User: Which surface of the target does this binder cover? The target is a CARD domain-containing protein from Lymphocystivirus, and the design is an 82-residue minibinder.

Target: MRTMNDVDILFKNRVMFIGNLSLSVINGLLDRLLEVKVFTESELEYCNEELKTKSDKIRFLVDSCRNKGNIASNIFLRVLYKLDNDVFSMIKF

Starting design: SKKTPDELFVEFLSKMGYALRDVGDDPEKKKKAYEKILKLLKKLLKELEKRGASDDDIDFAKYMIKLFKKYIKKLEKKIAAQ

Computed backbone of the complex, before any changes:
Amino acid sequence: MRTMNDVDILFKNRVMFIGNLSLSVINGLLDRLLEVKVFTESELEYCNEELKTKSDKIRFLVDSCRNKGNIASNIFLRVLYKLDNDVFSMIKF
Amino acid sequence: SKKTPDELFVEFLSKMGYALRDVGDDPEKKKKAYEKILKLLKKLLKELEKRGASDDDIDFAKYMIKLFKKYIKKLEKKIAAQ
């Protein structure tokens, strides 16, 4: 599928996010996504307590946003811009 | 009756995806698509300003405009080098 929407952009850049996102940025994304009610407290707890590696946390974060749809995926992108402009600049559209 | 900033951003990214759907690796087609995307971004920025969107949303749209101007400039150099 050609890149048509926010969900597709997150998938296209999934490997780059795994290679470049810091734990600090992951935690910031989780906090903001909870604040705007894209994620539940159970999802944050699962990510923080059950996922052991940074890579697994990133996979969960990206794939959960994609599964939730274009608004959730769009919020991910706008929050990432705010938290880590350098990683955001690496995104392929 | 009016779209929220979140809805405007999602709409923009959908339109951006549509603009890119058939360009492949052709630099001339990419440049045309990026010019269309730049026009969409300028329209998005106007709508965000009109609706009193947050400074963060305004800054994000301005950053995206800058980014696509850079992409177009890179493609112009690539085309000229051929």

Reply: It covers the target's helical surface from N70 to F88, along with D6 and I9 near the N-terminus and F93 at the C-terminus, using its own first and third helices. The structures and the effect of every swap are inferred from computational predictions, not measured.

User: Is L20I in the binder an upgrade?

Reply: Yes, a predicted upgrade. Position 20 sits in helix 1, where leucine and isoleucine alike only graze target F93. The swap keeps the side chain hydrophobic and moves its branch closer to the backbone, but the contacts do not explain the gain. This variant becomes the reference, the design that new swaps are made on and compared with.

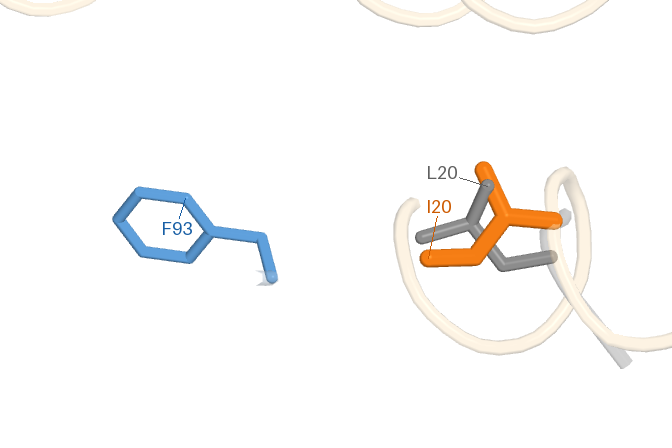
Binder L20I beside target F93, with the old side chain in gray, the new one in orange and the target in blue. Each close-up shows one of several predicted models, with close polar atoms joined by dashes; a bond that most other predictions lack is treated as absent in the text.

User: Claim: the I20E+F60K+L67E variant is a better binder than the reference. Agree or disagree?

Reply: Disagree; it is predicted to bind far worse. In the reference, binder F60 in helix 3 rests against target R78, Y81 and F88, while binder I20 and L67 brush target F93. The variant cannot be placed reliably. Putting charges on a hydrophobic face is probably costly, and a lysine near target R78 may add repulsion, though no single swap can be blamed.

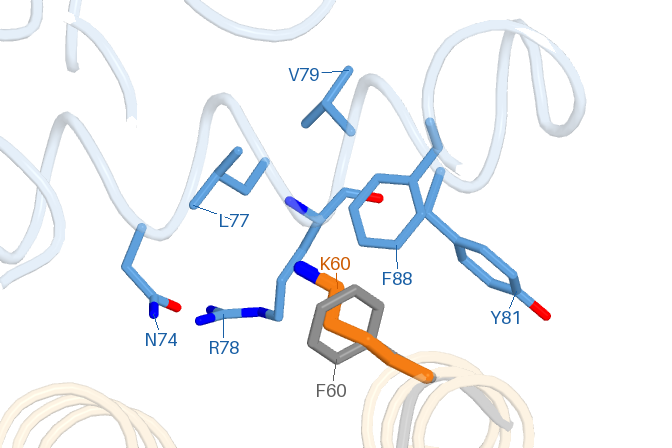
F60K laid onto the earlier design's pose, near target R78, Y81 and F88.

User: Before I put Y18K on the order sheet, tell me: does it hurt binding to the target?

Reply: Yes, predicted binding suffers badly. Binder Y18 in helix 1 lies against target M1 and T3, and with lysine no dependable binding arrangement emerges. In this reference, the broad ring may support the target's N-terminal loop in a way a flexible, charged chain does not. Y18 stays.

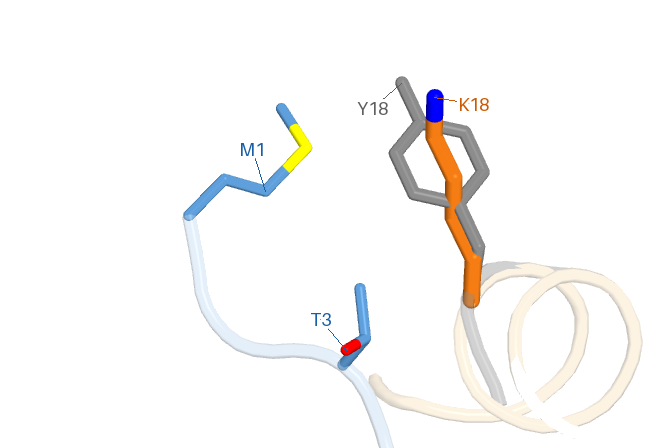
Y18K laid onto the earlier design's pose, with target M1 and T3.

User: How would you characterise the impact of L13Q on the bound state?

Reply: The modelled bound state is destabilised. Binder L13 in helix 1 contacts target D6 and I9. Glutamine keeps the D6 contact and hydrogen-bonds to it, but loses I9; elsewhere, binder F9 picks up target N74. Here the new bond apparently does not repay the lost hydrophobic contact, so the reference is unchanged.

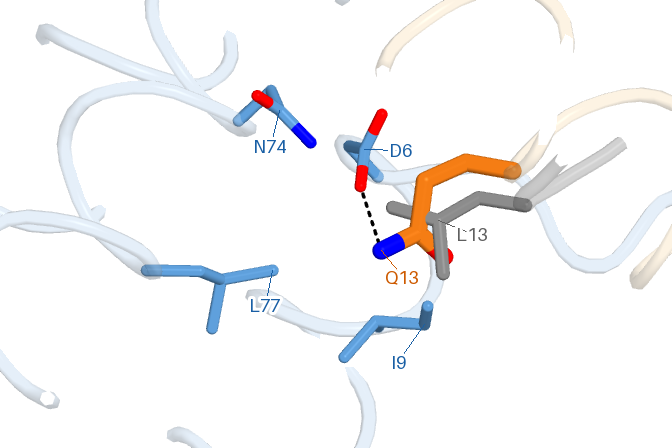
L13Q among target D6, I9, N74 and L77.

User: How would you describe the impact of V10I+S14G+L67Y on binding?

Reply: Strongly negative, by the prediction. Binder V10 nestles against target N70, I71 and N74, binder S14 skims target T3 and M4, and binder L67 just reaches target F93. The variant has no trustworthy placement. Isoleucine or tyrosine could crowd the interface, and glycine could loosen helix 1, but these possibilities cannot be separated. None is kept.

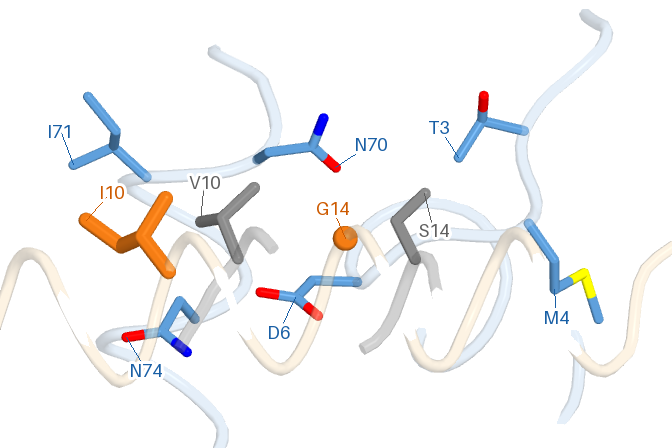
V10I and S14G with target T3, M4, N70, I71 and N74.

User: Is S14T+M16Y+I20L an upgrade?

Reply: No, a large predicted downgrade. Binder M16 leans on target F93 in the reference, whereas binder S14 and I20 make only glancing contacts, and the variant's position is left uncertain. I20L restores the starting residue, so suspicion falls more on the bulky tyrosine or on threonine, whose branching suits helices poorly. The reference stands.

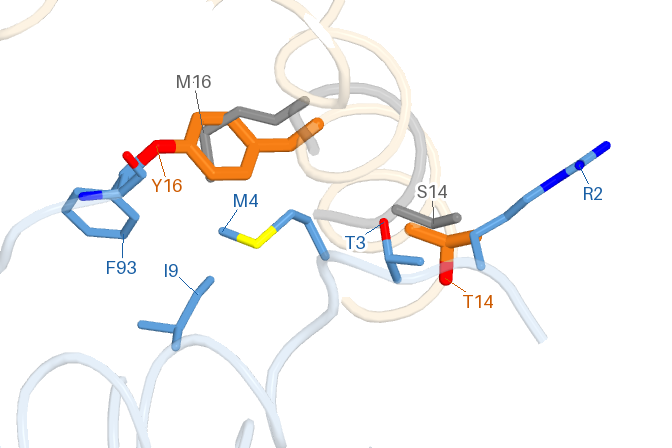
M16Y and S14T with target T3, M4, I9 and F93.

User: Claim: the L13Q+I20L+Y71R variant is a better binder than the reference. Agree or disagree?

Reply: Agree, it is predicted to bind far better. In helix 3, binder Y71 only grazes target S89, I91 and F93, but arginine hydrogen-bonds to the backbone of S89 and I91 and lies against F93. Its long chain, tipped with hydrogen-bond donors, suits the exposed backbone where a helix ends.

Binder Q13 now bonds to the backbone of target M4 and contacts N5 while retaining D6 and I9, and binder L20 settles against target F93. Binder D6 gains target I71 and binder L67 gains target S89, though binder V10 loses target N74. Since L13Q alone is unfavorable and I20L undoes a gain, Y71R is a tempting explanation, but no variant isolates it. All three enter the new reference.

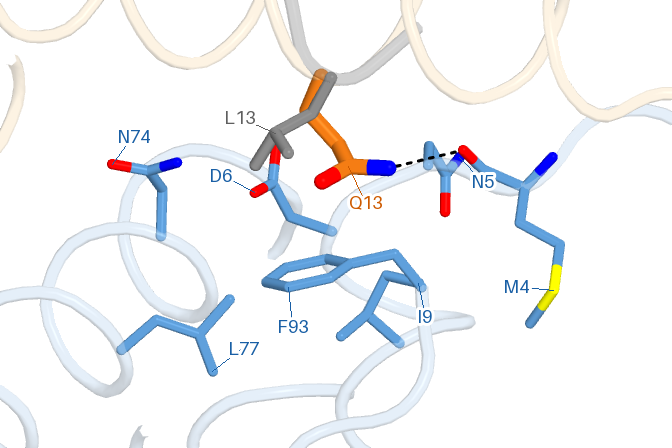
L13Q with target M4, N5, D6 and I9.

User: Before I order V10P+D22Q+M64L, does it hurt binding?

Reply: Yes, computed binding suffers severely. In the reference, binder V10 meets target N70 and I71, binder M64 spans target F88 and F93, and binder loop residue D22 has no lasting contact. No convincing complex is predicted for the variant. Proline lacks the backbone hydrogen a helix needs, making it the likeliest culprit, although leucine may also fit the two rings less well than flexible methionine. The swaps are dropped.

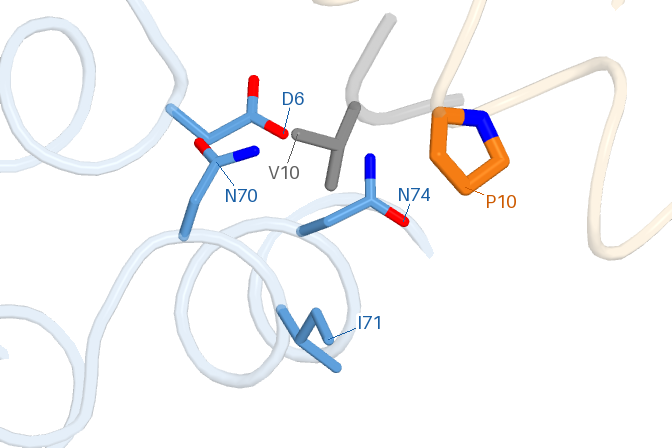
V10P with target D6, N70, I71 and N74.

User: How would you characterise the impact of Y63F+F68M on the bound state?

Reply: The bound state is predicted to be stabilised. Both positions lie in helix 3. Without its hydroxyl, the ring at binder position 63 keeps target Y81 and F88 and adds N85, while binder M68 takes over the contact with target F93. Binder V10 also regains target N74, and binder L67 reaches target F88. A less polar ring and a more pliable side chain may let the helix seat more snugly. The pair shares the credit and joins the reference.

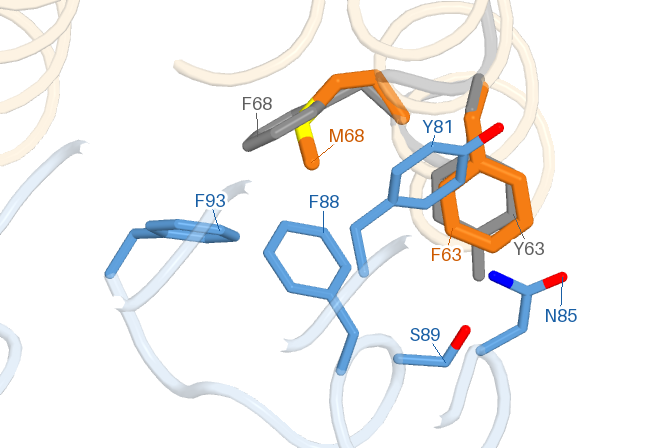
Y63F and F68M with target Y81, N85, F88 and F93.

User: How would you describe the impact of D22G+L38V+L75A on binding?

Reply: Most likely negligible, going by the prediction. Binder D22 loses a faint touch on target M1, and binder positions 38 in helix 2 and 75 in helix 3 have no persistent target contact before or after, which may explain their tolerance. Binder V10 and Q13 let go of target N74 and I9, respectively, without evident cost. The reference stays.

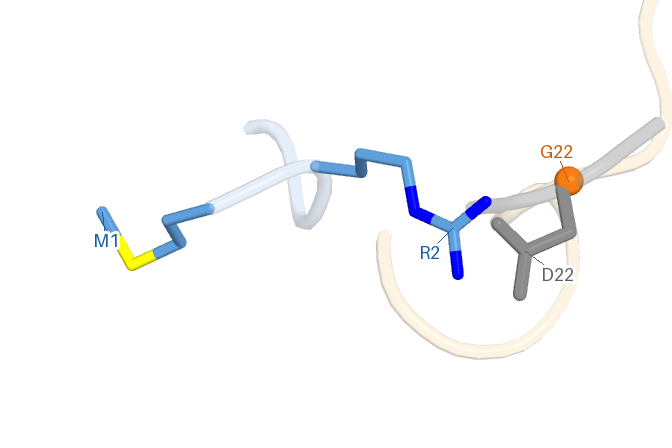
D22G near target M1 and R2.

User: Is F9M+R21N+F63L an upgrade?

Reply: No, it is modelled as a steep downgrade. In the reference, binder F9 lies along target R78, binder F63 meets target Y81, N85 and F88, and binder R21 brushes target R2 and T3. The variant finds no reliable position. Losing two flat aromatic surfaces plausibly weakens the fit, though R21N may contribute. Nothing carries forward.

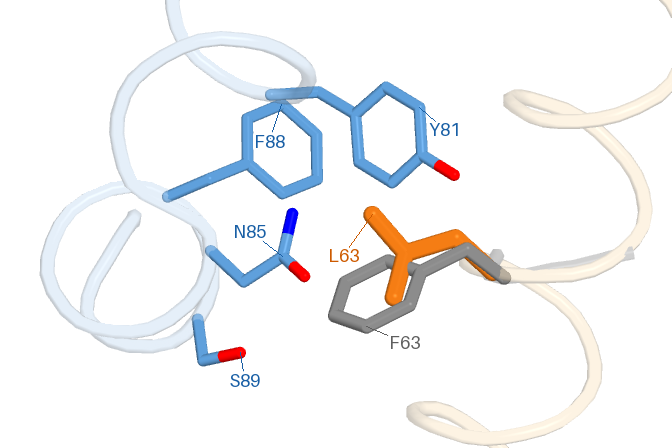
F63L laid onto the earlier design's pose, with target Y81, N85, F88 and S89.

User: Claim: the R21E+L38I variant binds better than the reference. Agree or disagree?

Reply: Disagree; predicted binding is about equal. Reversing the charge at binder position 21 in helix 1 shifts its light contacts from target R2 and T3 to M1 and T3. Binder I38 remains off the interface, and binder V10 loses target N74. The reference is retained.

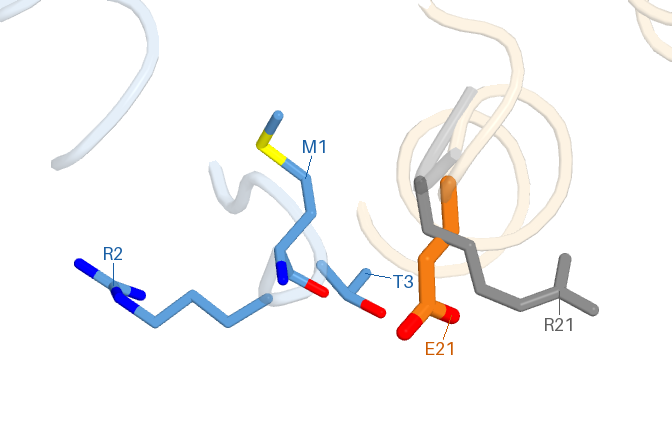
R21E in the R21E+L38I variant, with target M1, R2 and T3.

User: Before S14T+R21E goes on the order sheet, does it hurt binding?

Reply: Yes, binding is expected to suffer greatly. Binder T14 grazes target T3 just as serine does, and binder E21 only skims target M1. The larger changes lie further along helix 1, where binder D6 loses target I71 and binder V10 loses target N70 and I71. Binder L67 gains target F93, apparently without compensating. Neither swap is kept.

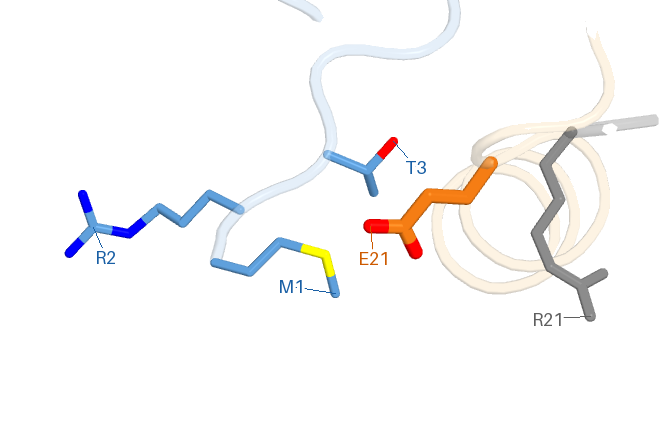
R21E in the S14T+R21E variant, with target M1, R2 and T3.

User: How would you characterise the impact of R21E alone on the bound state?

Reply: The computed bound state is strongly destabilised. Glutamate might seem a natural partner for target R2, yet it makes only slight contact with R2 and M1. Binder D6 loses target I71 and binder V10 loses target N70 and N74, while binder L67 gains target F93. This suggests helix 1 sits less well, but the contacts do not explain why adding L38I avoids the penalty. R21 stays.

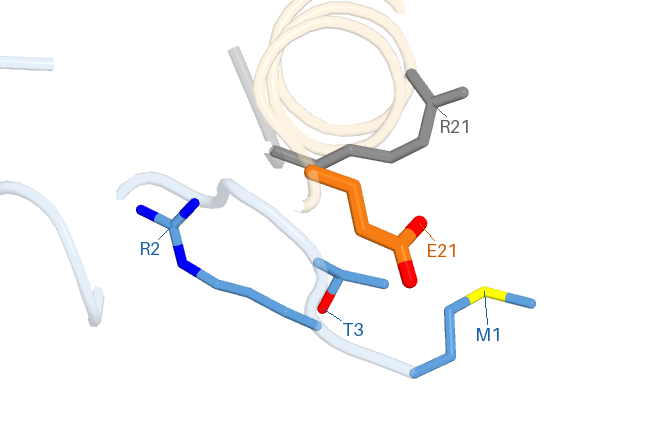
R21E alone, with target M1, R2 and T3.

User: How would you describe the impact of R21E+R51Q on binding?

Reply: Very negative, the prediction suggests. Binder E21 no longer holds any steady contact, and binder position 51 in helix 2 has none with either residue. Again binder D6 loses target I71 and binder L67 gains target F93, and binder V10 parts from target N70 and I71. This resembles R21E alone, so R51Q offers no rescue, and the reference holds.

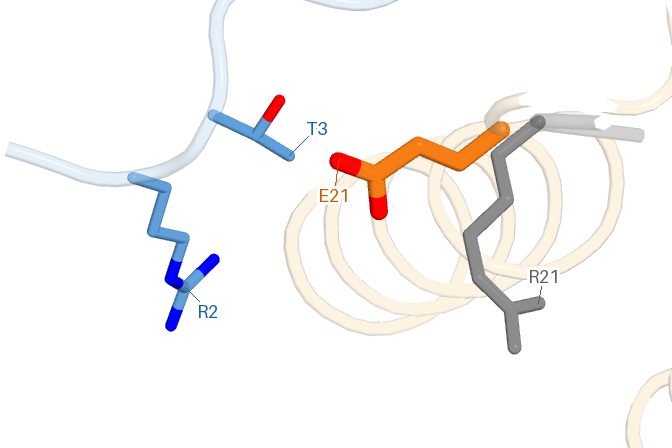
R21E in the R21E+R51Q variant, with target R2 and T3.

User: Is Y18K+R21E an upgrade?

Reply: No, more of a predicted sidegrade. Binder position 18 brushes target T3 with either residue, while binder E21 now rests against target R2 and hydrogen-bonds to T3. Each swap is very damaging alone, although Y18K is judged singly on an earlier reference, where the tyrosine makes fuller contact. There may be less to lose here, and lysine may help orient the glutamate one helical turn away. The reference is unchanged.

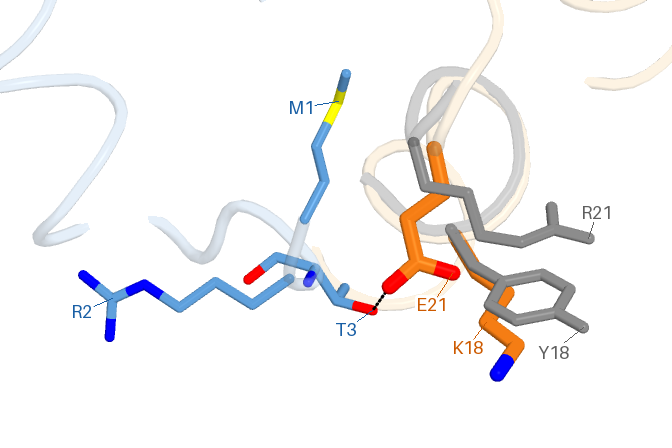
R21E and Y18K with target M1, R2 and T3.

User: Which design comes out best, and what does this target want from a binder?

Reply: The best carries L13Q+Y63F+F68M+Y71R, with position 20 back at leucine. It is predicted to bind far better than the start, with a confidently modelled interface.

Final design: SKKTPDELFVEFQSKMGYALRDVGDDPEKKKKAYEKILKLLKKLLKELEKRGASDDDIDFAKFMIKLMKKRIKKLEKKIAAQ

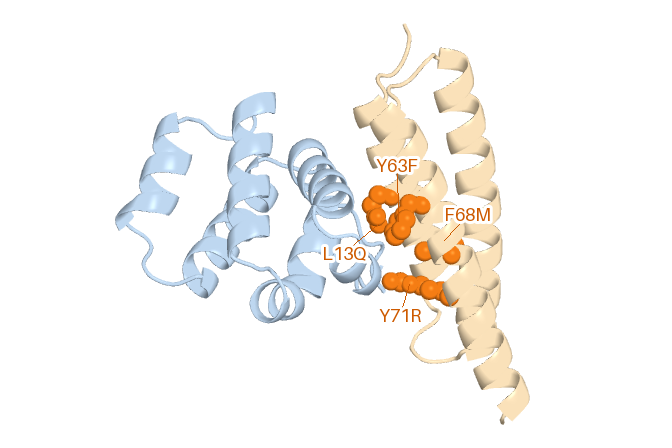
The final complex, with the target in pale blue, the binder in pale orange and side chains that differ from the start as orange spheres.

The predictions favor a hydrophobic core over the target's aromatic residues. Binder F60 and F63 supply rings for target Y81 and F88, binder M64 and L67 add nonpolar contact with F88, and binder M16, L20, M64 and M68 surround target F93. In helix 1, binder F9 covers target R78, and compact V10 fits against target N70, I71 and N74.

Around that core, they favor matched polar groups. Binder D6 and D57 form salt bridges with target R78, and binder D56 with target K82, though no variant tests these. The long hydrogen-bonding side chains of binder Q13 and R71 engage backbone near both ends of the target chain, a benefit seen only together and alongside L20.

The predictions disfavor variants that put charges in the core, add proline or glycine within helix 1, or remove interface rings, although that evidence comes mostly from combined swaps. They also warn against treating light contacts as free to change, since swaps at binder positions 18 and 21 can be harmless or very costly depending on the rest of the sequence.